Interviewer: A valine on a beta strand of the target faces a cluster of aromatic rings on the binder. Which proteins are these?

Designer: The target is the double-stranded RNA-binding domain of ribonuclease 3 from Latilactobacillus sakei subsp. sakei, and the binder is a nanobody. All structures and binding outcomes here are computed, not measured.

Interviewer: The target sequence is DYKTNLQEFLQQDGEIEIDYQLLAEVGPSHDRQFEVDVLVGDRVLGSGVGRNKKAAEQAAAKKALEQLKA

The starting nanobody, numbered sequentially rather than by an antibody scheme, is QWQLVESGGGLVQAGGSLRLSCTASGRTSGISSGGWYRQTAGNEREWVAFIFIDGSIYYADSVKGRFTISRDNAKNTVYLQMNSLKPEDTAVYYCARVRRRRQGRGRPLYWGQGTPVTVSS

Here is the predicted structure of the unmutated complex.
């Protein structure tokens, strides 16, 4: 689970508040797409797209992990 | 201070082409998502095309194969190339762009003022 992995990665040295922000919701009701940022404070760590908010959050967390480990 | 500047609309005969542009001004912007909606009198604004931060693209079924969305991050500009235009494409076209906000979780989606497109038969 990418959200859990991101939380563990970021909180190695203490508590950090991780936020997910909905950026956009587009498409017809039967084929809706959601775009989400994941943030710590003012820093955007990654963005993701999914068919619902939860899937978009997982995608954002995955992207953030990729960028942090690069 | 952050503004969307739209251009490229007008009158065109059926079968013709137009290219709409939407430039975000007033800040340095890297990769941002955005897209196009359109509206006819008495109706709700209708989604047309959207390009996400990761570059993935989605189109309304009514425009697939005829419209192409693209972006130029260096110019903070999103384009909508509209080919094979039909009278049914006549509408006011609105650019929508995501502006990330540091505070508050309000709606980050911002709208241009609208660009009329008329397709004559």
């Amino acid at each position: 689970d990418y959200k859990t992995n991101l939380q563990e990665f970021l909180q190695q040295d203490g508590e950090i508040e991780i936020d997910y922000q909905l950026l956009a919701e587009v498409g017809p009701s039967h084929d809706r797409q959601f775009e989400v940022d994941v943030l710590v404070g003012d820093r955007v760590l990654g963005s993701g797209v999914g068919r619902n908010k939860k899937a978009a959050e997982q995608a954002a967390a995955k992207k953030a992990l990729e960028q942090l480990k690069a | 201070q952050w503004q969307l500047v739209e251009s490229g609309g007008g009158l065109v005969q059926a079968g013709g082409s137009l290219r709409l542009s939407c430039t975000a001004s007033g800040r340095t912007s890297g990769i941002s998502s955005g897209g196009w909606y359109r509206q006819t009198a008495g109706n709700e604004r209708e989604w047309v095309a959207f390009i996400f931060i990761d570059g993935s693209i989605y189109y309304a079924d009514s425009v697939k194969g005829r419209f192409t969305i693209s972006r130029d991050n260096a110019k903070n500009t999103v384009y909508l190339q509209m080919n094979s235009l039909k009278p049914e494409d006549t509408a006011v076209y609105y650019c929508a762009r995501v502006r990330r906000r540091r505070q508050g979780r309000g709606r980050p989606l911002y709208w241009g003022q609208g660009t009329p497109v008329t397709v004559s038969s």

Every mutation is in the nanobody, and each mutant is compared with the baseline, the best design so far. What does tyrosine 58 to phenylalanine do in CDR2?

Designer: It scores above the start and becomes the baseline. Losing the hydroxyl removes a hydrogen bond to the target's Gln33, but the ring still rests on that residue and now also meets Asp31 and that valine, Val26. The broader packing may outweigh the lost bond.

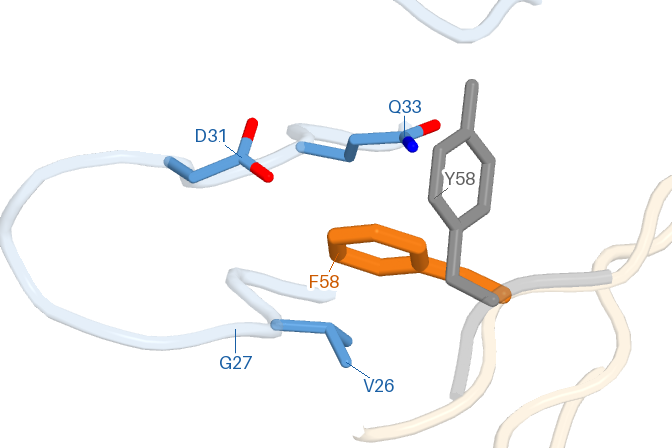
Tyrosine 58 (gray) to phenylalanine (orange), with target Val26, Asp31 and Gln33 in blue. Dashes in these pictures mark polar contacts in a single prediction; only those that persist from model to model count as bonds in the text.

Interviewer: And phenylalanine 50 to isoleucine, also in CDR2?

Designer: It scores far below the baseline. Phe50 lies against the target's Ala24 and Val26, and the mutant has no reliable pose. Isoleucine is hydrophobic too, so the ring's size and flatness probably matter.

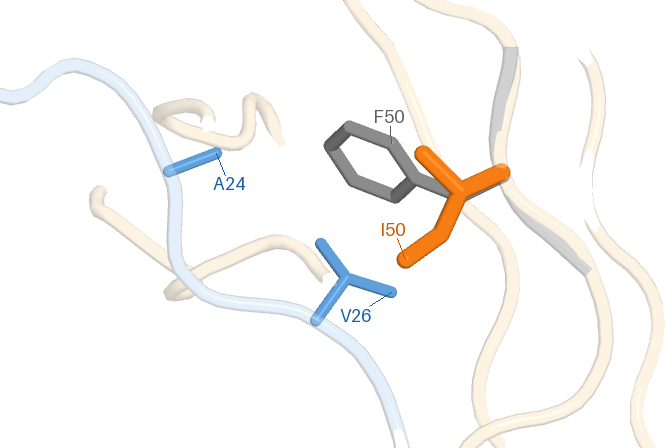
Phenylalanine 50 to isoleucine, overlaid on the baseline pose beside target Ala24 and Val26.

Interviewer: In CDR3, what about arginine 101 to lysine with arginine 102 to tyrosine?

Designer: The pair is predicted to improve binding, and both carry forward. Neither arginine has a steady contact in the baseline, whereas Lys101 leans on the target's Val44 and Tyr102 makes a backbone hydrogen bond to its Gln21. Either mutation could be responsible.

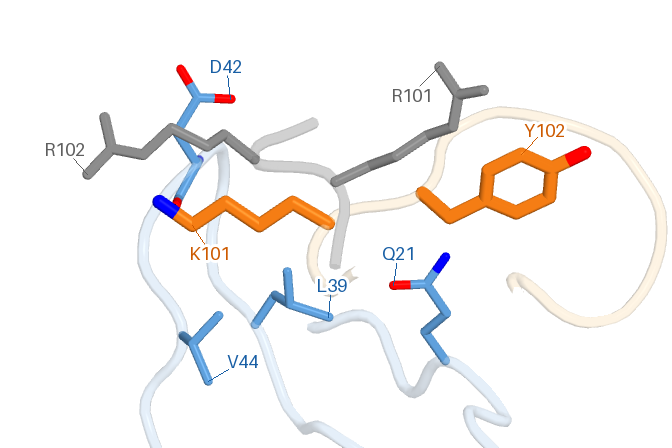
Arginine 101 to lysine and arginine 102 to tyrosine, with target Gln21, Asp42 and Val44.

Interviewer: How does valine 98 to phenylalanine fare, in the same loop?

Designer: It underperforms badly in silico. Val98 touches the target's Leu23. The ring keeps that contact and adds Ala24, while the binder's Arg100 gains contacts with target Val44 and Ser47. These gains leave the drop unexplained.

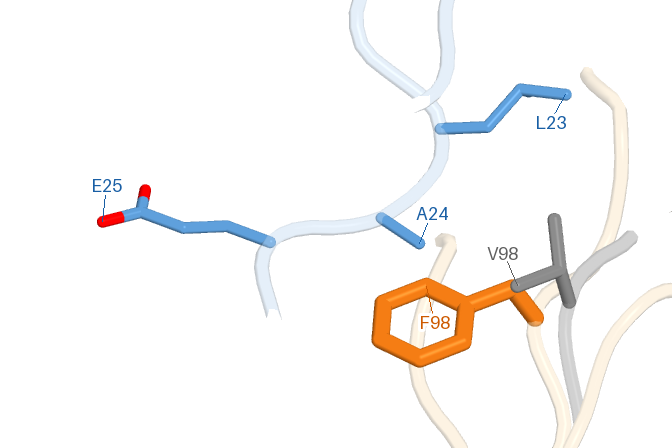
Valine 98 to phenylalanine, with target Leu23, Ala24 and Glu25.

Interviewer: What about phenylalanine 52 to leucine with lysine 101 to arginine?

Designer: That is a far poorer predicted binder, with no dependable placement. Phe52, in CDR2, spans the target's Val26, Gln33, Glu35 and Val49. Earlier baselines carry Arg101, so I suspect the lost ring, though this pair cannot establish that.

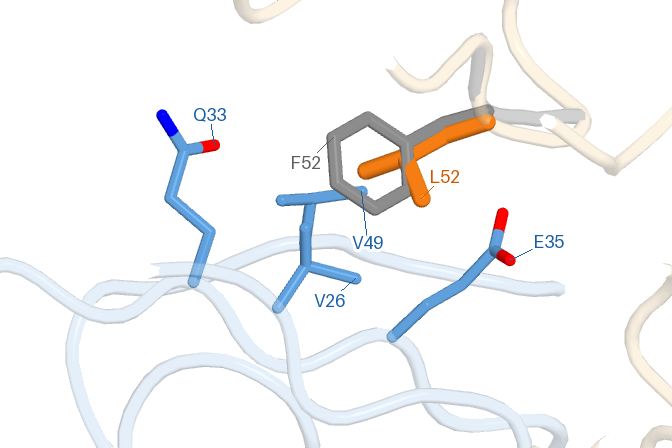
Phenylalanine 52 to leucine, overlaid on the baseline pose near target Val26 and Val49.

Interviewer: Suppose we combine phenylalanine 58 to leucine, arginine 100 to tyrosine and proline 108 to isoleucine.

Designer: The mutant scores about level, so the baseline stays. Leu58 keeps target Val26 and Gln33 but loses Asp31. In CDR3, Tyr100 trades a salt bridge with target Asp37 for packing against Val44, and Ile108 only grazes target Leu23, where proline rests. The pose shifts, bringing the binder's Ile53 and Asp54 against target Ser47 and Val49, and its Arg105 into a salt bridge with target Asp19. Those gains may offset the losses.

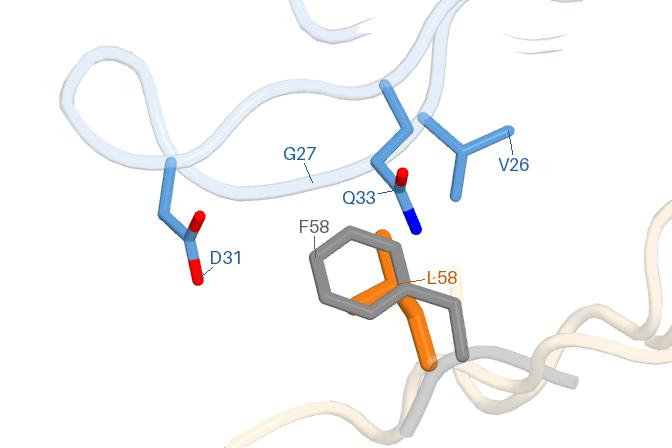
Phenylalanine 58 to leucine, with target Val26, Asp31 and Gln33.

Interviewer: And valine 98 to alanine with arginine 107 to tyrosine?

Designer: Predicted binding is essentially unchanged, and neither is kept. Alanine still reaches the target's Leu23, so a small side chain seems sufficient. Arg107, in CDR3, only brushes target Glu25, and tyrosine finds no lasting partner.

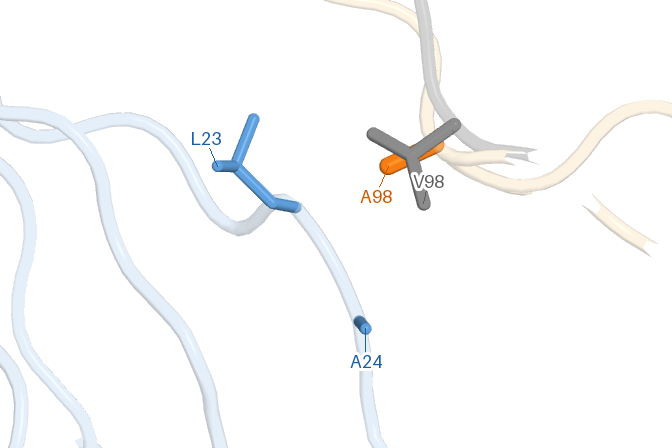
Valine 98 to alanine, with target Leu23 and Ala24.

Interviewer: What does isoleucine 53 to histidine do in CDR2?

Designer: It is predicted to impair binding. The backbone hydrogen bond to the target's Glu35 survives, but the packing against that residue goes. The binder's Arg100 picks up target Val44 and Ser47, apparently without making up the difference.

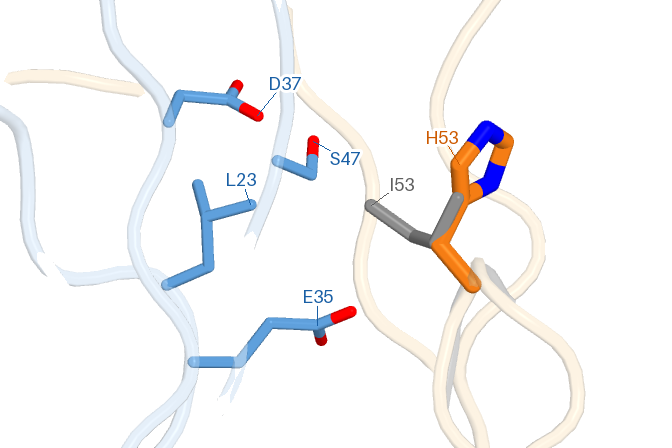
Isoleucine 53 to histidine, with target Glu35, Asp37 and Ser47.

Interviewer: How about phenylalanine 50 to threonine plus arginine 100 to glycine?

Designer: This mutant falls far below the baseline and cannot be placed with confidence. It removes both the ring covering target Ala24 and Val26 and the charge paired with target Asp37, so the blame cannot be divided.

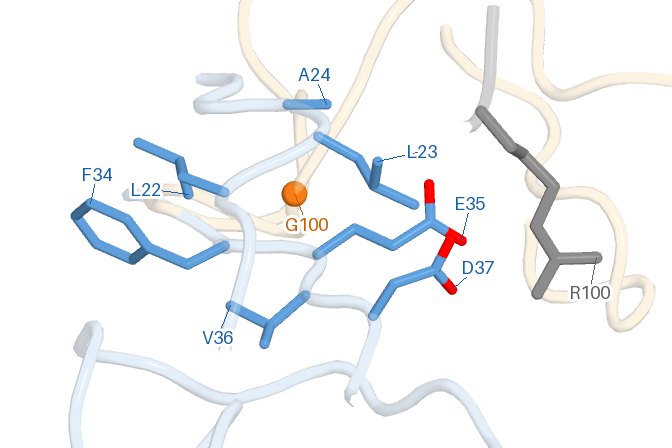
Arginine 100 to glycine, overlaid on the baseline pose near target Leu23, Glu35 and Asp37.

Interviewer: And phenylalanine 50 to threonine with isoleucine 53 to threonine?

Designer: It underperforms heavily in silico, and its pose is uncertain. Threonine is small and polar, probably a poor substitute for Phe50 over target Ala24 and Val26, and perhaps for Ile53 against target Glu35.

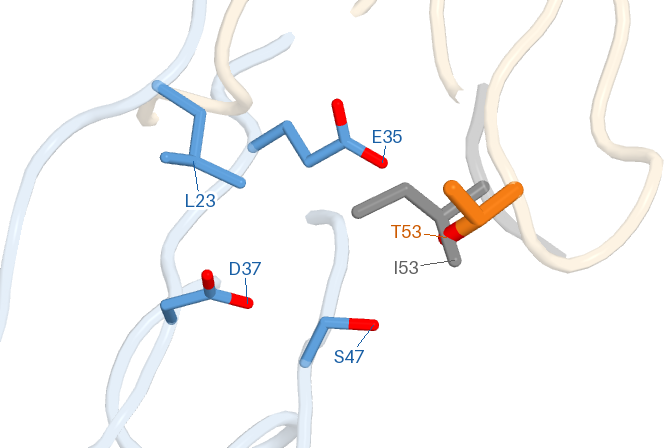
Isoleucine 53 to threonine, overlaid on the baseline pose near target Glu35 and Ser47.

Interviewer: What happens with arginine 100 to methionine alone?

Designer: Predicted binding is greatly impaired, and no trustworthy pose emerges. Methionine is long but uncharged, so it cannot form the salt bridge to the target's Asp37. That pairing seems important, although the Tyr100 mutant manages without it, with other mutations and a shifted pose.

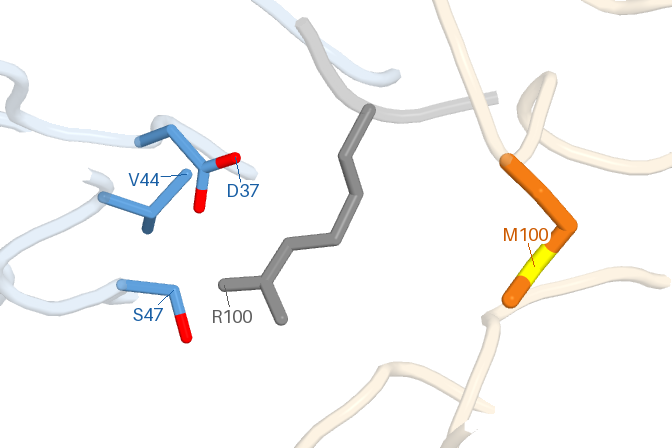
Arginine 100 to methionine, overlaid on the baseline pose near target Asp37, Val44 and Ser47.

Interviewer: Take phenylalanine 50 to tyrosine with phenylalanine 52 to aspartate.

Designer: It is a much poorer predicted binder, without a settled pose. Tyrosine adds a hydroxyl by the target's nonpolar Ala24 and Val26, while aspartate replaces a ring with negative charge near its Glu35. Either could be costly.

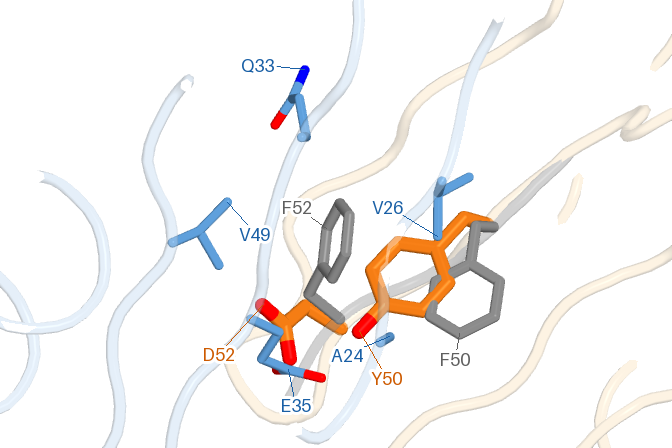
Phenylalanine 50 to tyrosine and phenylalanine 52 to aspartate, overlaid near target Ala24, Val26 and Glu35.

Interviewer: What about arginine 100 to histidine with lysine 101 to phenylalanine?

Designer: That scores far below the baseline. The pose moves, His100 only skims the target's Asp37 and Val44, and Phe101 loses lysine's contact with Val44. Histidine, shorter and mostly neutral, is unlikely to replace arginine in a salt bridge, but both mutations may contribute.

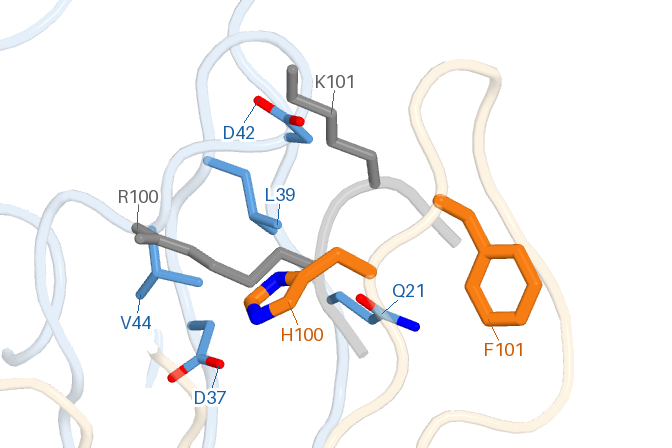
Arginine 100 to histidine and lysine 101 to phenylalanine near target Asp37 and Val44, with the baseline overlaid on the new pose.

Interviewer: And phenylalanine 52 to histidine by itself?

Designer: It underperforms severely in silico, leaving no reliable structure. Histidine keeps a ring, but a smaller, more polar one. The patch around target Val26 and Val49 appears to need hydrophobic surface as well as flatness.

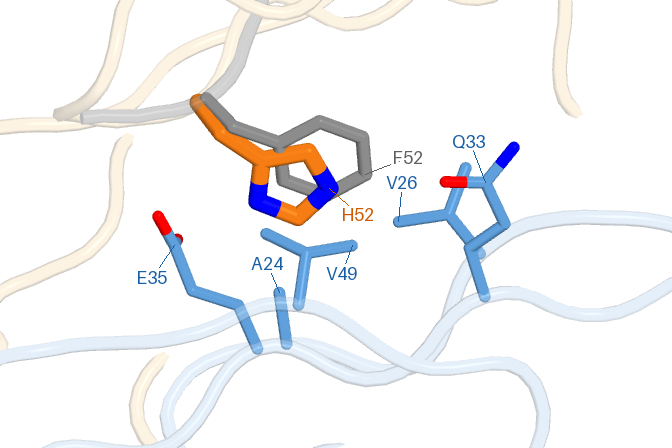
Phenylalanine 52 to histidine, overlaid on the baseline pose near target Val26, Glu35 and Val49.

Interviewer: How does phenylalanine 52 to asparagine do with proline 108 to tryptophan?

Designer: It scores far lower, with its placement unresolved. Asparagine probably cannot cover the patch beneath Phe52, and tryptophan puts bulk where a compact proline meets the target's Leu23. Their effects are not separable.

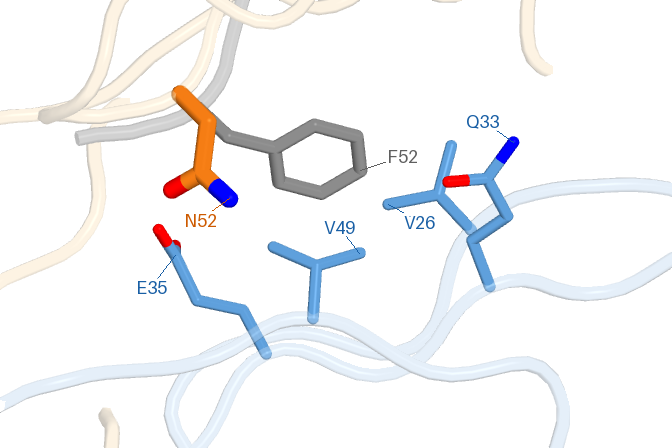
Phenylalanine 52 to asparagine, overlaid on the baseline pose near target Gln33 and Val49.

Interviewer: Consider phenylalanine 58 to glutamate with lysine 101 to arginine.

Designer: Together they are predicted to impair binding sharply, and the pose is unclear. Glutamate gives up the ring against target Val26 and Gln33 and may be repelled by Asp31. Replacing the lysine beside target Val44 could also count.

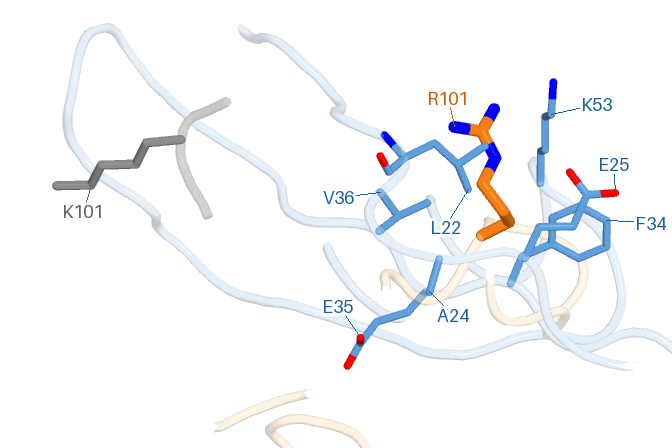
Lysine 101 to arginine, overlaid on the baseline pose with target Ala24, Glu25 and Glu35.

Interviewer: What about phenylalanine 58 to tyrosine, arginine 107 to serine and leucine 109 to methionine?

Designer: This mutant outperforms the baseline in silico, and all three carry forward. Tyr58 keeps the packing against target Val26 and Gln33 and hydrogen bonds to Asp31's side chain and backbone. In CDR3, Ser107 drops a faint contact with target Glu25, Met109 gains one with target Ala24, and Lys101 now meets target Asp42. Since phenylalanine scores above tyrosine in the starting design, the hydroxyl's value may depend on context, and no single mutation gets the credit.

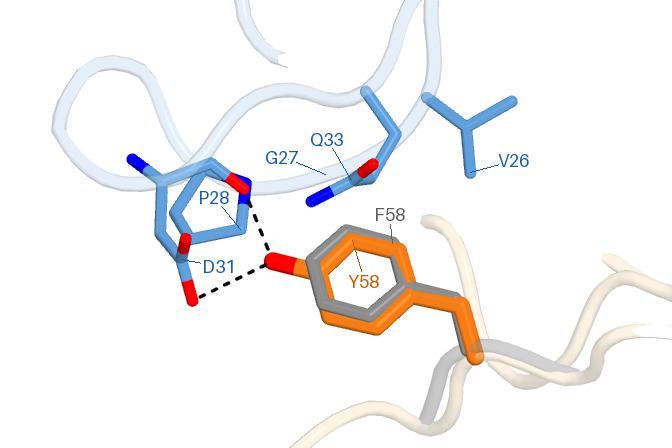
Phenylalanine 58 to tyrosine, with target Val26, Asp31 and Gln33.

Interviewer: From there, what of phenylalanine 52 to isoleucine with arginine 100 to serine?

Designer: It scores far below the new baseline and has no convincing pose. A branched chain replaces the ring between target Val26 and Val49, and serine cannot form the salt bridge to target Asp37. Both losses plausibly matter.

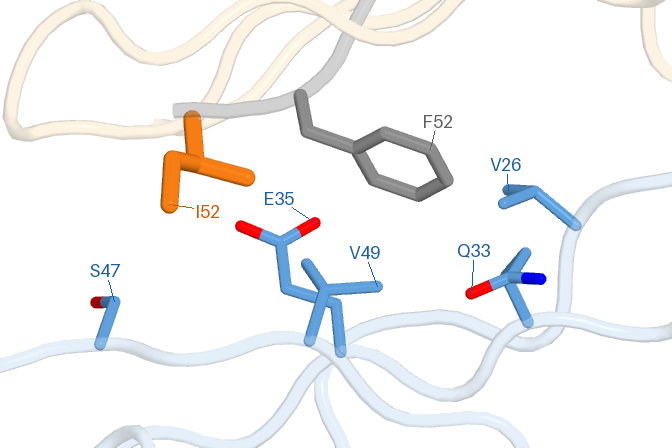
Phenylalanine 52 to isoleucine, overlaid on the baseline pose near target Val26 and Val49.

Interviewer: And phenylalanine 52 to valine with isoleucine 53 to tyrosine?

Designer: It is a far poorer predicted binder, again of uncertain pose. Valine probably underfills the space Phe52 occupies, while tyrosine may crowd the spot where Ile53 meets the target's Glu35 and Ser47.

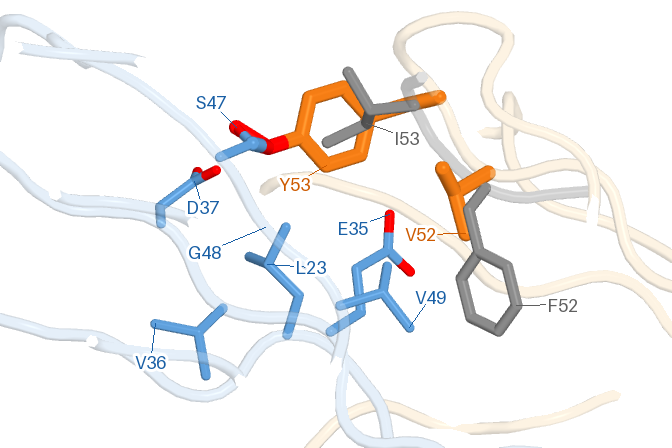
Phenylalanine 52 to valine and isoleucine 53 to tyrosine, overlaid near target Glu35, Ser47 and Val49.

Interviewer: Which design ranks highest overall?

Designer: The one carrying Lys101, Tyr102, Ser107 and Met109, with Tyr58 as in the start. It scores far above the starting design, and its interface is confidently predicted. Its sequence is QWQLVESGGGLVQAGGSLRLSCTASGRTSGISSGGWYRQTAGNEREWVAFIFIDGSIYYADSVKGRFTISRDNAKNTVYLQMNSLKPEDTAVYYCARVRRKYQGRGSPMYWGQGTPVTVSS

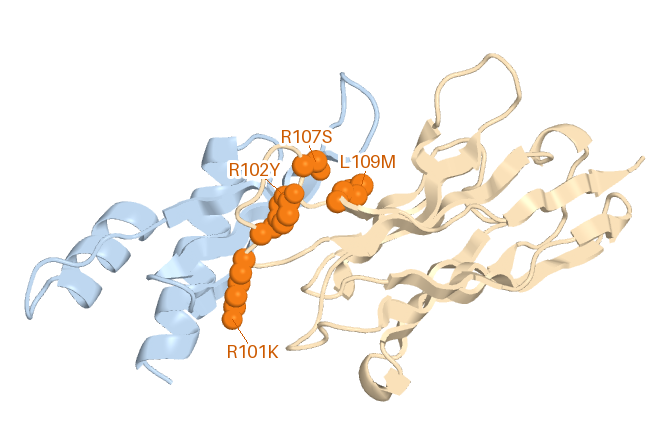
The final complex, with the target pale blue, the binder pale orange and side chains differing from the start as orange spheres.

Interviewer: So what does this target want from a binder?

Designer: The predictions favor aromatic rings around its Val26: the binder's Phe50 and Phe52, framework Trp47, and tyrosine or phenylalanine at 58. Its Glu35 takes hydrogen bonds from the binder's Ser33 and the backbone of Ile53, whose side chain adds packing. In CDR3 they favor a small residue at 98 and Pro108 against target Leu23, Arg100 paired with target Asp37, and Lys101 with Tyr102 along target Gln21, Asp42 and Val44.

They argue against replacing either Phe50 or Phe52, adding bulk at 98, putting histidine at 53, or removing the charge at 100 without compensating contacts. Acidic side chains facing the target's Asp31 or Glu35 are probably best avoided too.